Interviewer: This site on SutR, an HTH-type transcriptional regulator from Hyphomicrobiales, mixes positively charged arginines with polar and greasy side chains, mostly on helices. How does an antibody Fv satisfy them all?

The target is: MNKAGEIEQETQQVAEAIGRDVRALRRARGLTLQALADKINRSVGYVSQIERGISNLGVDDLRKLGAALNVPIGFFLEHHDADPADRGIVVRAEARRKVGSREEGFSEELLSPDMTGSFEMLRTEIAPGATSKHLIHRPTEEAAFLVRGALEIWVEDRHYKLEPGDAFRFHDQNVRWHNPTDEPAILVWVVAPPVY

The starting Fv is: VH: EVQLVESGGGLMRPGGSLKLSCAASGFTLSDYYMSWVRQTPEKRLEWVAYISLDGSLTYYADTEKGRFTISRDNAKNTLYLQLSSLKIEDTAMYYCVREEDELIMWDYWGQGTSVTVSS VL: DIKMTQSPSSMYASLGERVTFTCKASQDIENLLSWFQQRPGKSPKTLIYRADKLADGVPSRFSGSGSGQDYSLTISSLEYEDMGVYFCLQLFNLPFTFGGGTKLELK

Folding the sequences together gives this model.
């Protein structure tokens, strides 16, 4: 395959990867094709073409999709930079994709190699002193492992203080959290099904 | 009136090459995504290739990947399928098909052109 | 690849009879399913798109239904001109895939 053929093949693979990500995010958010189309002011056919990987997708449309699906635009673009030998299996620490956060002091990186799995694994960092501002209730089963730092959590009305090595699980429940320390809390967090 | 007229089919030996054309009339080809579909002698329908509006993105069925090339000349209102390294199993009636993307509907099929590959 | 399974493979029916064909997808295709009719010696013609929407010029005796993985095409009162082969197609994901067809013959 010559250099021109390699460029064309890589362009197709990027379009296909973006399309798979858009579909996975849309389904995870419980959106129909029509609902996503409405959010980005495009036709249902346009969204379908994107998800099938056969659309000439521009930067403005990526920004609209990112806003509608609550991910930064870089989420769609960073995946294609991974070493081909690693794709689908290995996520290198320097190649993690950042997932947008609705909470201040709460940041997440995707540890899963793509969005085709039945669950997603995340590296979660909760800044010193950070407290959740909202009770978050998702139709998911979630589990986490505290790697470093300390964390306080409330699952419904029950309060727990966690130390490194502790783990917790909840499903379809209201959760709050607080980092009472001067150090970041680092967790491995699993969500099933994926809902960013 | 919307019409799709395929041409360029014929009898070929294995390993040969053939270029199919699909002349569009009654609409502007550049407004539509297009596909090639084939129907085998057993009457099975198989999607072959798909092309974006300006031709910059193409996709092929795995069995044809690397042997077939879909292209479009929007100025001539014509779709093409280049068949190379033909095999006996490529024997089929070849149709071009228009997609109405707002509706996600294949709304018009051509009449077909016959390709026979035999030794 | 998404496998499309049609049943029955062939069917005999009388004029005026209600006829139903089925198409099962190997995964959820979000109603991105089309039905085509192919009369003997003719090109396929689109009947239904997006599972339940009637294409222009198609008689109202045709209707589509279903969701997720399971889809059906119904002819409410069979007419002579309805003889032929009926195919389903998913447009959810590449590669696009057809069902194997259902042949409808007059009893």
């Amino acid at each position: 395959m010559n250099k021109a053929g390699e460029i064309e093949q890589e362009t197709q693979q990027v379009a296909e990867a973006i399309g798979r990500d858009v579909r996975a995010l849309r389904r995870a958010r419980g959106l129909t094709l029509q609902a996503l189309a409405d959010k980005i002011n495009r036709s249902v056919g346009y969204v379908s073409q994107i998800e099938r990987g056969i659309s000439n997708l521009g930067v403005d449309d990526l920004r609209k999709l990112g806003a509608a699906l609550n991910v930064p635009i870089g989420f769609f673009l960073e995946h294609h930079d991974a070493d081909p030998a690693d794709r689908g299996i290995v996520v290198r620490a320097e190649a993690r994709r950042k997932v947008g956060s609705r909470e201040e002091g709460f940041s997440e990186e995707l540890l899963s190699p793509d969005m085709t799995g039945s669950f997603e694994m995340l590296r979660t960092e909760i800044a010193p002193g950070a407290t959740s501002k909202h009770l978050i209730h998702r139709p998911t089963e979630e589990a986490a492992f505290l790697v470093r730092g300390a964390l306080e959590i409330w699952v419904e009305d029950r309060h727990y203080k966690l130390e490194p090595g502790d783990a917790f699980r909840f499903h379809d429940q209201n959760v709050r959290w607080h980092n009472p320390t001067d150090e970041p809390a680092i967790l491995v967090w699993v969500v099933a099904p994926p809902v960013y | 009136e919307v019409q799709l007229v395929e041409s360029g089919g014929g009898l070929m030996r294995p390993g040969g090459s053939l270029k199919l054309s699909c002349a569009a009339s009654g609409f502007t080809l550049s407004d539509y995504y297009m596909s090639w579909v084939r129907q085998t002698p057993e009457k099975r329908l198989e999607w072959v290739a798909y092309i974006s509006l300006d031709g910059s993105l193409t996709y092929y069925a795995d069995t044809e990947k690397g042997r077939f090339t879909i292209s479009r000349d929007n100025a001539k209102n014509t779709l093409y399928l280049q068949l190379s390294s033909l095999k006996i199993e490529d024997t089929a009636m070849y149709y071009c098909v228009r997609e109405e993307d707002e509706l996600i509907m294949w709304d018009y099929w051509g009449q077909g052109t016959s390709v026979t590959v035999s030794s | 690849d998404i496998k499309m399974t049609q049943s029955p493979s062939s069917m005999y029916a009388s004029l005026g009879e209600r006829v139903t064909f089925t198409c099962k997808a190997s995964q959820d295709i979000e109603n991105l399913l089309s039905w085509f009719q192919q009369r003997p010696g003719k090109s396929p013609k689109t009947l239904i798109y997006r599972a339940d929407k009637l294409a222009d010029g198609v008689p109202s005796r045709f209707s589509g239904s279903g969701s997720g993985q399971d889809y059906s095409l119904t002819i409410s009162s069979l007419e002579y001109e309805d003889m032929g082969v009926y195919f389903c197609l998913q447009l959810f994901n590449l590669p696009f895939t057809f069902g194997g067809g259902t042949k409808l013959e007059l009893k």

Designer: We can compare candidates, each built on the current lead, the best design so far. All structures and binding outcomes here are computational estimates, with nothing measured. Numbering is sequential along each chain. Binder residues carry VH or VL, and the rest belong to the target.

Interviewer: Start with VH L57M, in CDR-H2, where the leucine rests against Q12, I54 and S55.

Designer: The predicted effect is negative. Methionine leaves the complex without a reliable pose. Its flexible, unbranched chain may fit this patch less snugly.

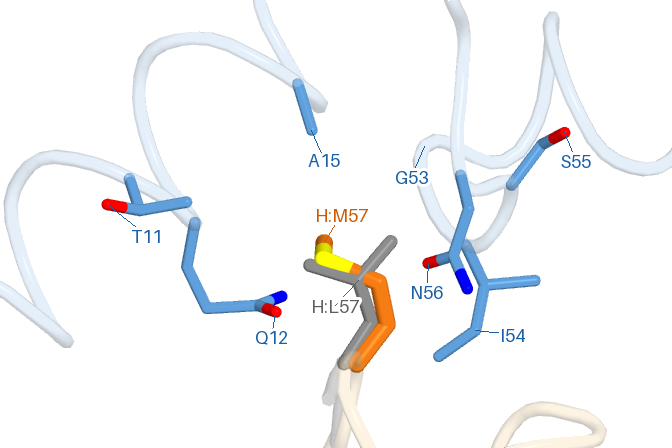
VH L57M is overlaid on the earlier pose near Q12, I54 and S55, with the old side chain gray, the new one orange and target residues blue. Only one of the repeated predictions is pictured each time, with dashes for its possible hydrogen bonds; some don't hold up in repeat predictions, and the text doesn't count them.

Interviewer: What about VL N93Y? That CDR-L3 asparagine hydrogen-bonds to R23.

Designer: This has a negative predicted effect, and the binding arrangement becomes uncertain. A bulky ring may be awkward beside that arginine.

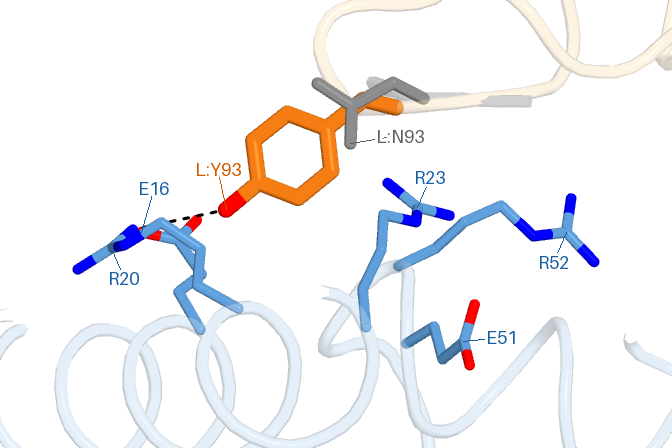
VL N93Y is shown with R20, R23 and R52.

Interviewer: Consider VL L91K + VL F92R. The leucine grazes S48 and R52, while the phenylalanine lies against R23 and hydrogen-bonds to it through the backbone.

Designer: The predicted effect is negative, with no dependable pose. Adding positive charges near arginines probably causes repulsion, though I cannot separate the replacements.

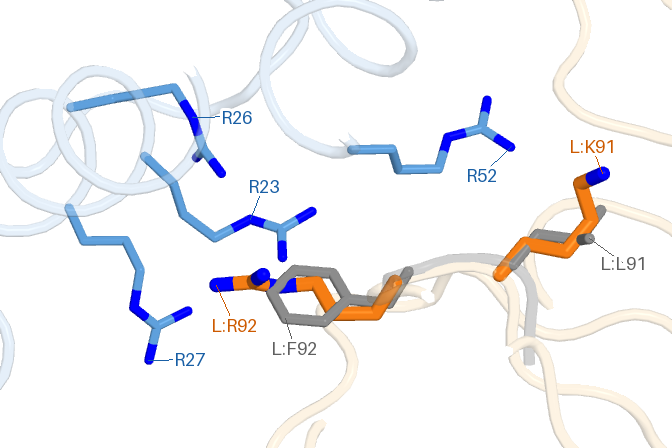
VL L91K + VL F92R is overlaid on the earlier pose near R23, R26, R27 and R52.

Interviewer: And VH Y50Q + VL F92V? The CDR-H2 tyrosine hydrogen-bonds to Q49 and leans on I54, and the phenylalanine meets R23.

Designer: Together their predicted effect is negative. The complex cannot be placed with confidence. Both replacements remove aromatic surface, and either could be responsible.

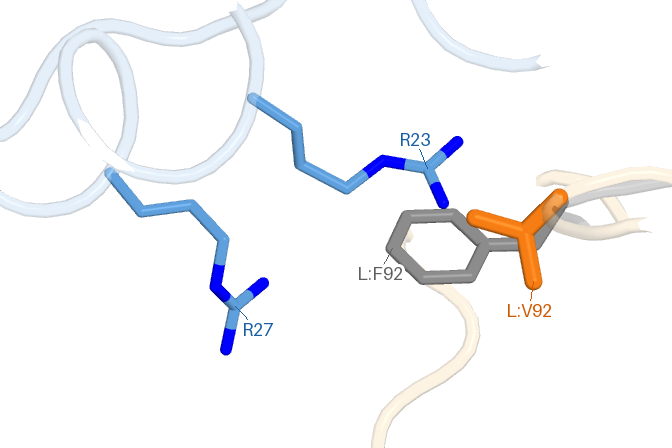
VL F92V is overlaid on the earlier pose beside R23 and R27.

Interviewer: Take VL N93E, changing the asparagine that hydrogen-bonds to R23.

Designer: The predicted effect is positive, making this the current lead. Glutamate forms a salt bridge with R23, and that charge pairing likely explains the gain. Elsewhere, VH L57 reaches A15, while VL D28 loses its salt bridge to R27.

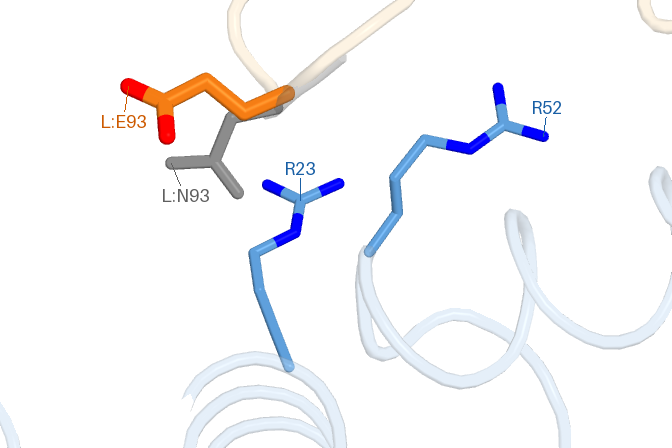
VL N93E is shown with R23 and R52.

Interviewer: Next door is VL L94F. The leucine only brushes R52.

Designer: The predicted effect is neutral, so the lead stays. The ring settles against R52 and I54, and VL R50 meets V44. Added contact need not improve a design.

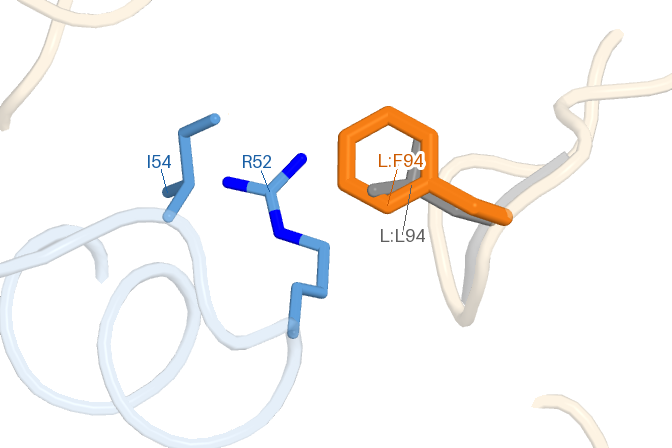
VL L94F is shown with R52 and I54.

Interviewer: How about VH S56G + VL E93N? The CDR-H2 serine hydrogen-bonds to N56, and the glutamate pairs with R23.

Designer: Here the predicted effect is negative. Glycine makes no lasting contact, and asparagine returns to an ordinary hydrogen bond with R23. Undoing the earlier gain could suffice, so the serine's share is unclear.

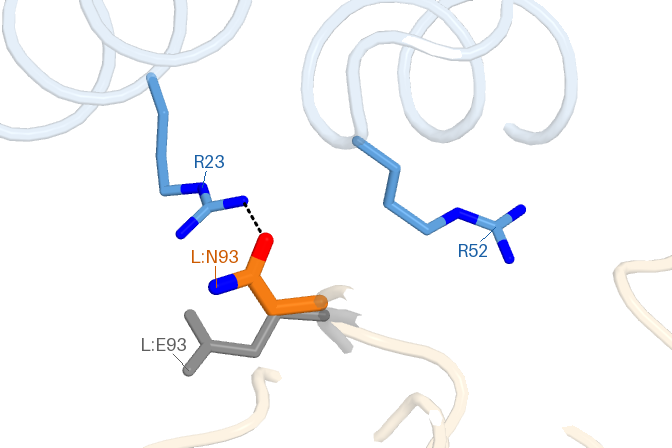
VL E93N is shown with R23 and R52.

Interviewer: Then VL E30Q + VL F92W. The CDR-L1 glutamate forms salt bridges with R26 and R27, and the phenylalanine sits against R23.

Designer: The predicted effect is strongly negative, and no trustworthy pose emerges. Glutamine keeps glutamate's shape without its charge, which plausibly weakens the hold on those arginines. This candidate alone cannot clear the tryptophan.

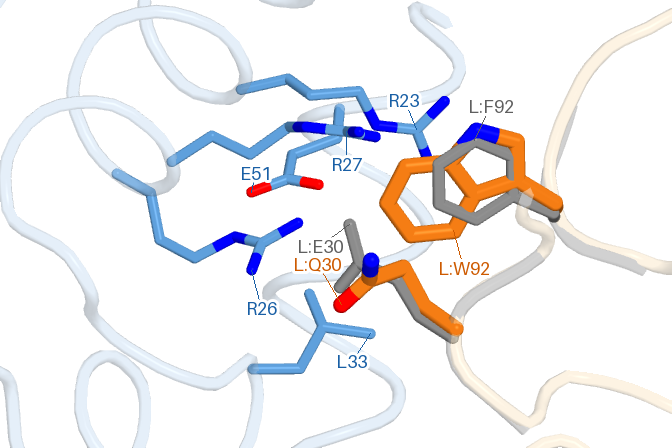
VL E30Q + VL F92W is overlaid on the earlier pose near R23, R26 and R27.

Interviewer: What happens with VH I104S + VL L94F? The CDR-H3 isoleucine covers V44, G45 and S48, and the leucine skims R52.

Designer: A negative effect is predicted. Serine only grazes G45, S48 and R52, while the phenylalanine again meets R52 and I54. Since VL L94F alone is neutral, the likely cause is losing nonpolar cover over that helix.

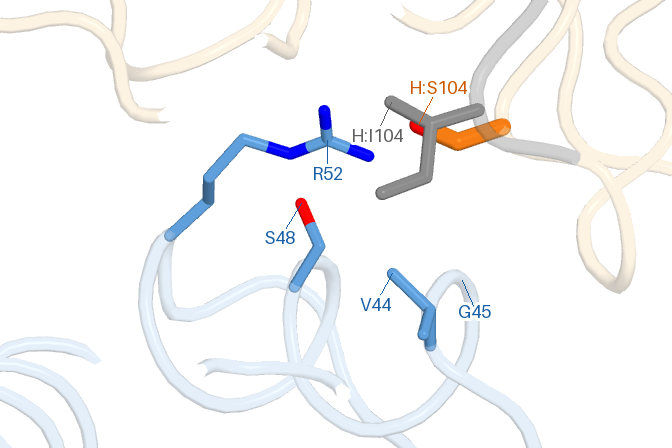
VH I104S is shown with V44, G45, S48 and R52.

Interviewer: Consider VH L57I + VL F92W. The leucine now contacts T11, Q12, A15, I54, S55 and N56, and the phenylalanine still meets R23.

Designer: The predicted effect is positive, and both carry forward. Isoleucine nestles against Q12, I54 and N56. Tryptophan keeps the R23 contacts and extends to R27. VH Y50 gains a hydrogen bond to R52, and VH E102 a backbone one to G45. Either replacement may help, and tolerance of tryptophan here points toward VL E30Q in the earlier large drop.

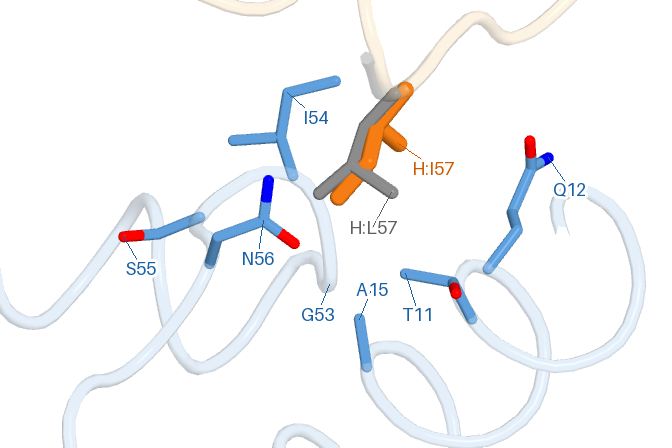
VH L57I is shown with Q12, I54, S55 and N56.

Interviewer: Now VH Y33N + VL W92F. The CDR-H1 tyrosine presses against Q49 and I54, and the tryptophan against R23 and R27.

Designer: For this pair, the predicted effect is negative. Asparagine hardly reaches Q49, phenylalanine gives up R27, and VH Y50 loses its bond to R52. In this setting, the smaller side chains may leave lost contacts poorly compensated.

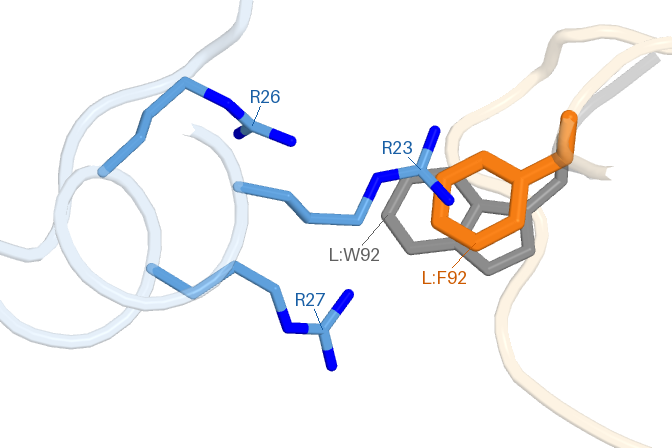
VL W92F is shown with R23, R26 and R27.

Interviewer: What of VH E99A + VL L32I? The CDR-H3 glutamate forms a salt bridge with R52, and the CDR-L1 leucine touches L33.

Designer: The predicted effect is sharply negative, leaving the pose unresolved. I suspect the loss of R52's charge partner, although altered branching beside L33 could contribute.

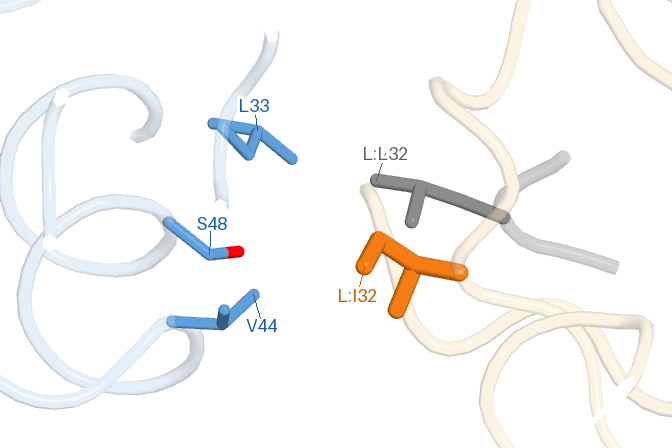
VL L32I is shown with L33, V44 and S48.

Interviewer: And VL D28Y? This CDR-L1 aspartate now has only a glancing contact with R27.

Designer: Its predicted effect is negative. Tyrosine does lie against R27, but the VH Y50 bond to R52 and the VH E102 bond to G45 disappear. Those losses, or removing negative charge near arginines, may outweigh the new contact.

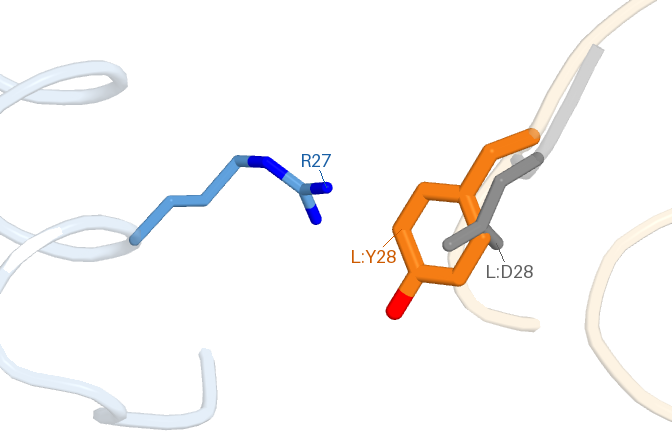
VL D28Y is shown with R27.

Interviewer: Take VH Y50I + VH D101G. The tyrosine hydrogen-bonds to R52 and rests on I54. The CDR-H3 aspartate lightly touches S43, G45, Y46 and Q49.

Designer: The predicted effect is positive, so this becomes the current lead. Isoleucine retains the I54 contact, glycine stays marginal, and the VL L91 backbone gains a hydrogen bond to R52. Perhaps smaller residues ease the fit, but the contacts don't clearly explain it or single out either replacement.

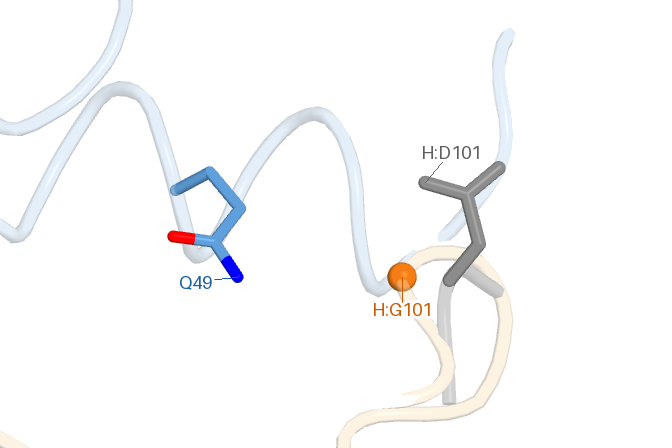
VH D101G is shown with Q49.

Interviewer: On this lead, what about VH Y33N + VL W92F? The tyrosine again meets Q49 and I54, and the tryptophan R23 and R27.

Designer: This time the predicted effect is positive, and both are kept. Asparagine hydrogen-bonds to Q49, while phenylalanine holds R23. VH Y59 regains a bond to the G53 backbone and VL E93 its R23 salt bridge, although some hydrogen bonds elsewhere go. The background differs only by VH Y50I + VH D101G, which may let the asparagine approach Q49.

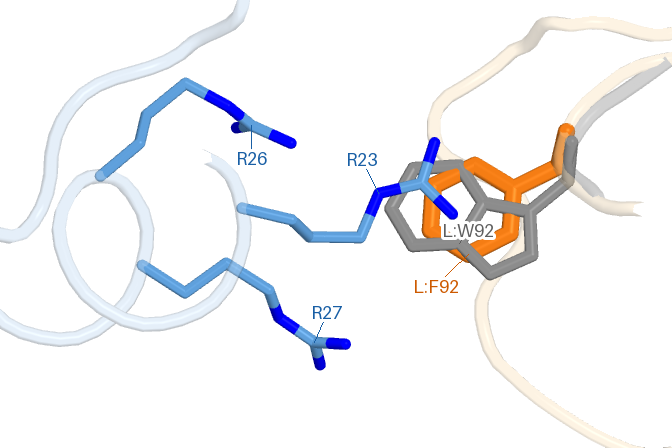
VL W92F is shown with R23, R26 and R27.

Interviewer: Consider VH S52Q + VL F96M. The CDR-H2 serine just reaches I54, and the CDR-L3 phenylalanine lies against R52.

Designer: The predicted effect is about nil, and the lead stands. Glutamine brushes I54, S55 and N56, methionine only skims R52, and VH Y59 loses G53. The contacts don't explain why those losses cost so little.

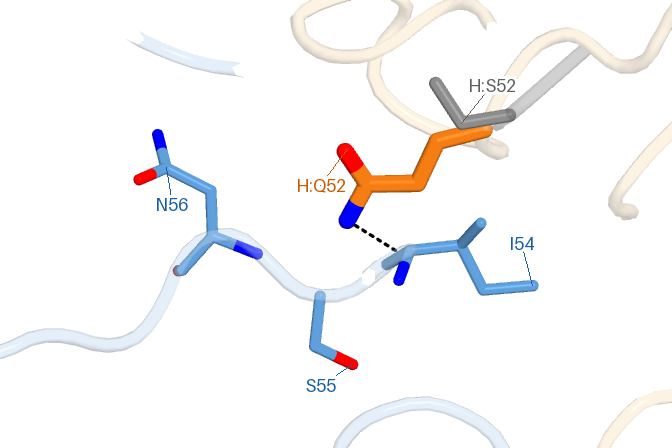
VH S52Q is shown with I54, S55 and N56.

Interviewer: And VH S56H + VL R50V? The serine hydrogen-bonds to N56, and the CDR-L2 arginine leans on V44.

Designer: Again the predicted effect is neutral, so neither is kept. Histidine grazes E8, Q12 and N56, and valine makes no steady contact. Both original contacts may be dispensable, unless the changes offset each other.

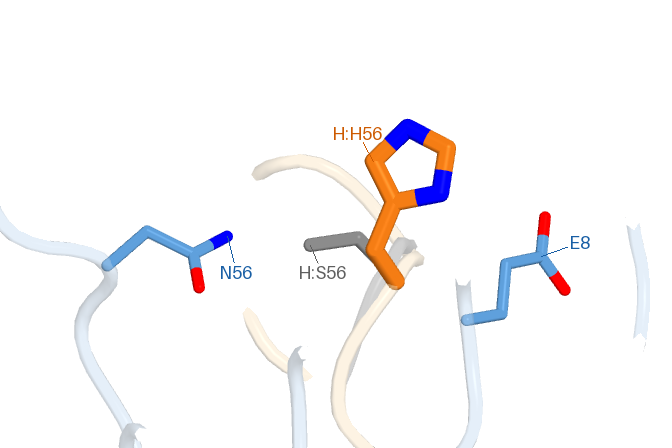
VH S56H is shown with E8 and N56.

Interviewer: Which design comes out best overall?

Designer: The one carrying VH Y33N + VH Y50I + VH L57I + VH D101G + VL N93E. It has a confidently modelled interface and is predicted to be far better than the start.

Its sequence is: VH: EVQLVESGGGLMRPGGSLKLSCAASGFTLSDYNMSWVRQTPEKRLEWVAIISLDGSITYYADTEKGRFTISRDNAKNTLYLQLSSLKIEDTAMYYCVREEGELIMWDYWGQGTSVTVSS VL: DIKMTQSPSSMYASLGERVTFTCKASQDIENLLSWFQQRPGKSPKTLIYRADKLADGVPSRFSGSGSGQDYSLTISSLEYEDMGVYFCLQLFELPFTFGGGTKLELK

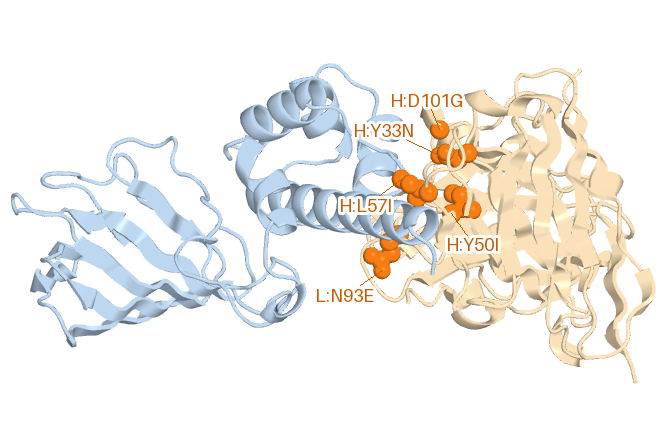
The final complex shows the target in pale blue and the binder in pale orange, with side chains that differ from the start as orange spheres.

Interviewer: So what does this target want from a binder?

Designer: The predictions favor acidic partners for its arginines: VL E93 for R23, VL E30 for R26 and R27, and VH E99 for R52. Only the first is tested in isolation. They also favor branched nonpolar side chains, with VH I104 over V44, G45 and S48, VH I57 beside Q12 and I54, and VL L32 against L33. An aromatic ring at VL 92 accompanies R23 in every lead, and VH Y59 spans Q12, E16, G53 and I54. A small hydrogen-bonding residue at VH 33 suits Q49, but is favored only alongside the replacements at VH 50 and VH 101.

The predictions argue against adding positive charge near the arginines, removing their acidic partners, putting a small polar residue at VH 104, or using methionine at VH 57. Extra rings are no shortcut either, since tyrosine is unfavorable at VL 28 and VL 93, and phenylalanine at VL 94 brings no predicted gain.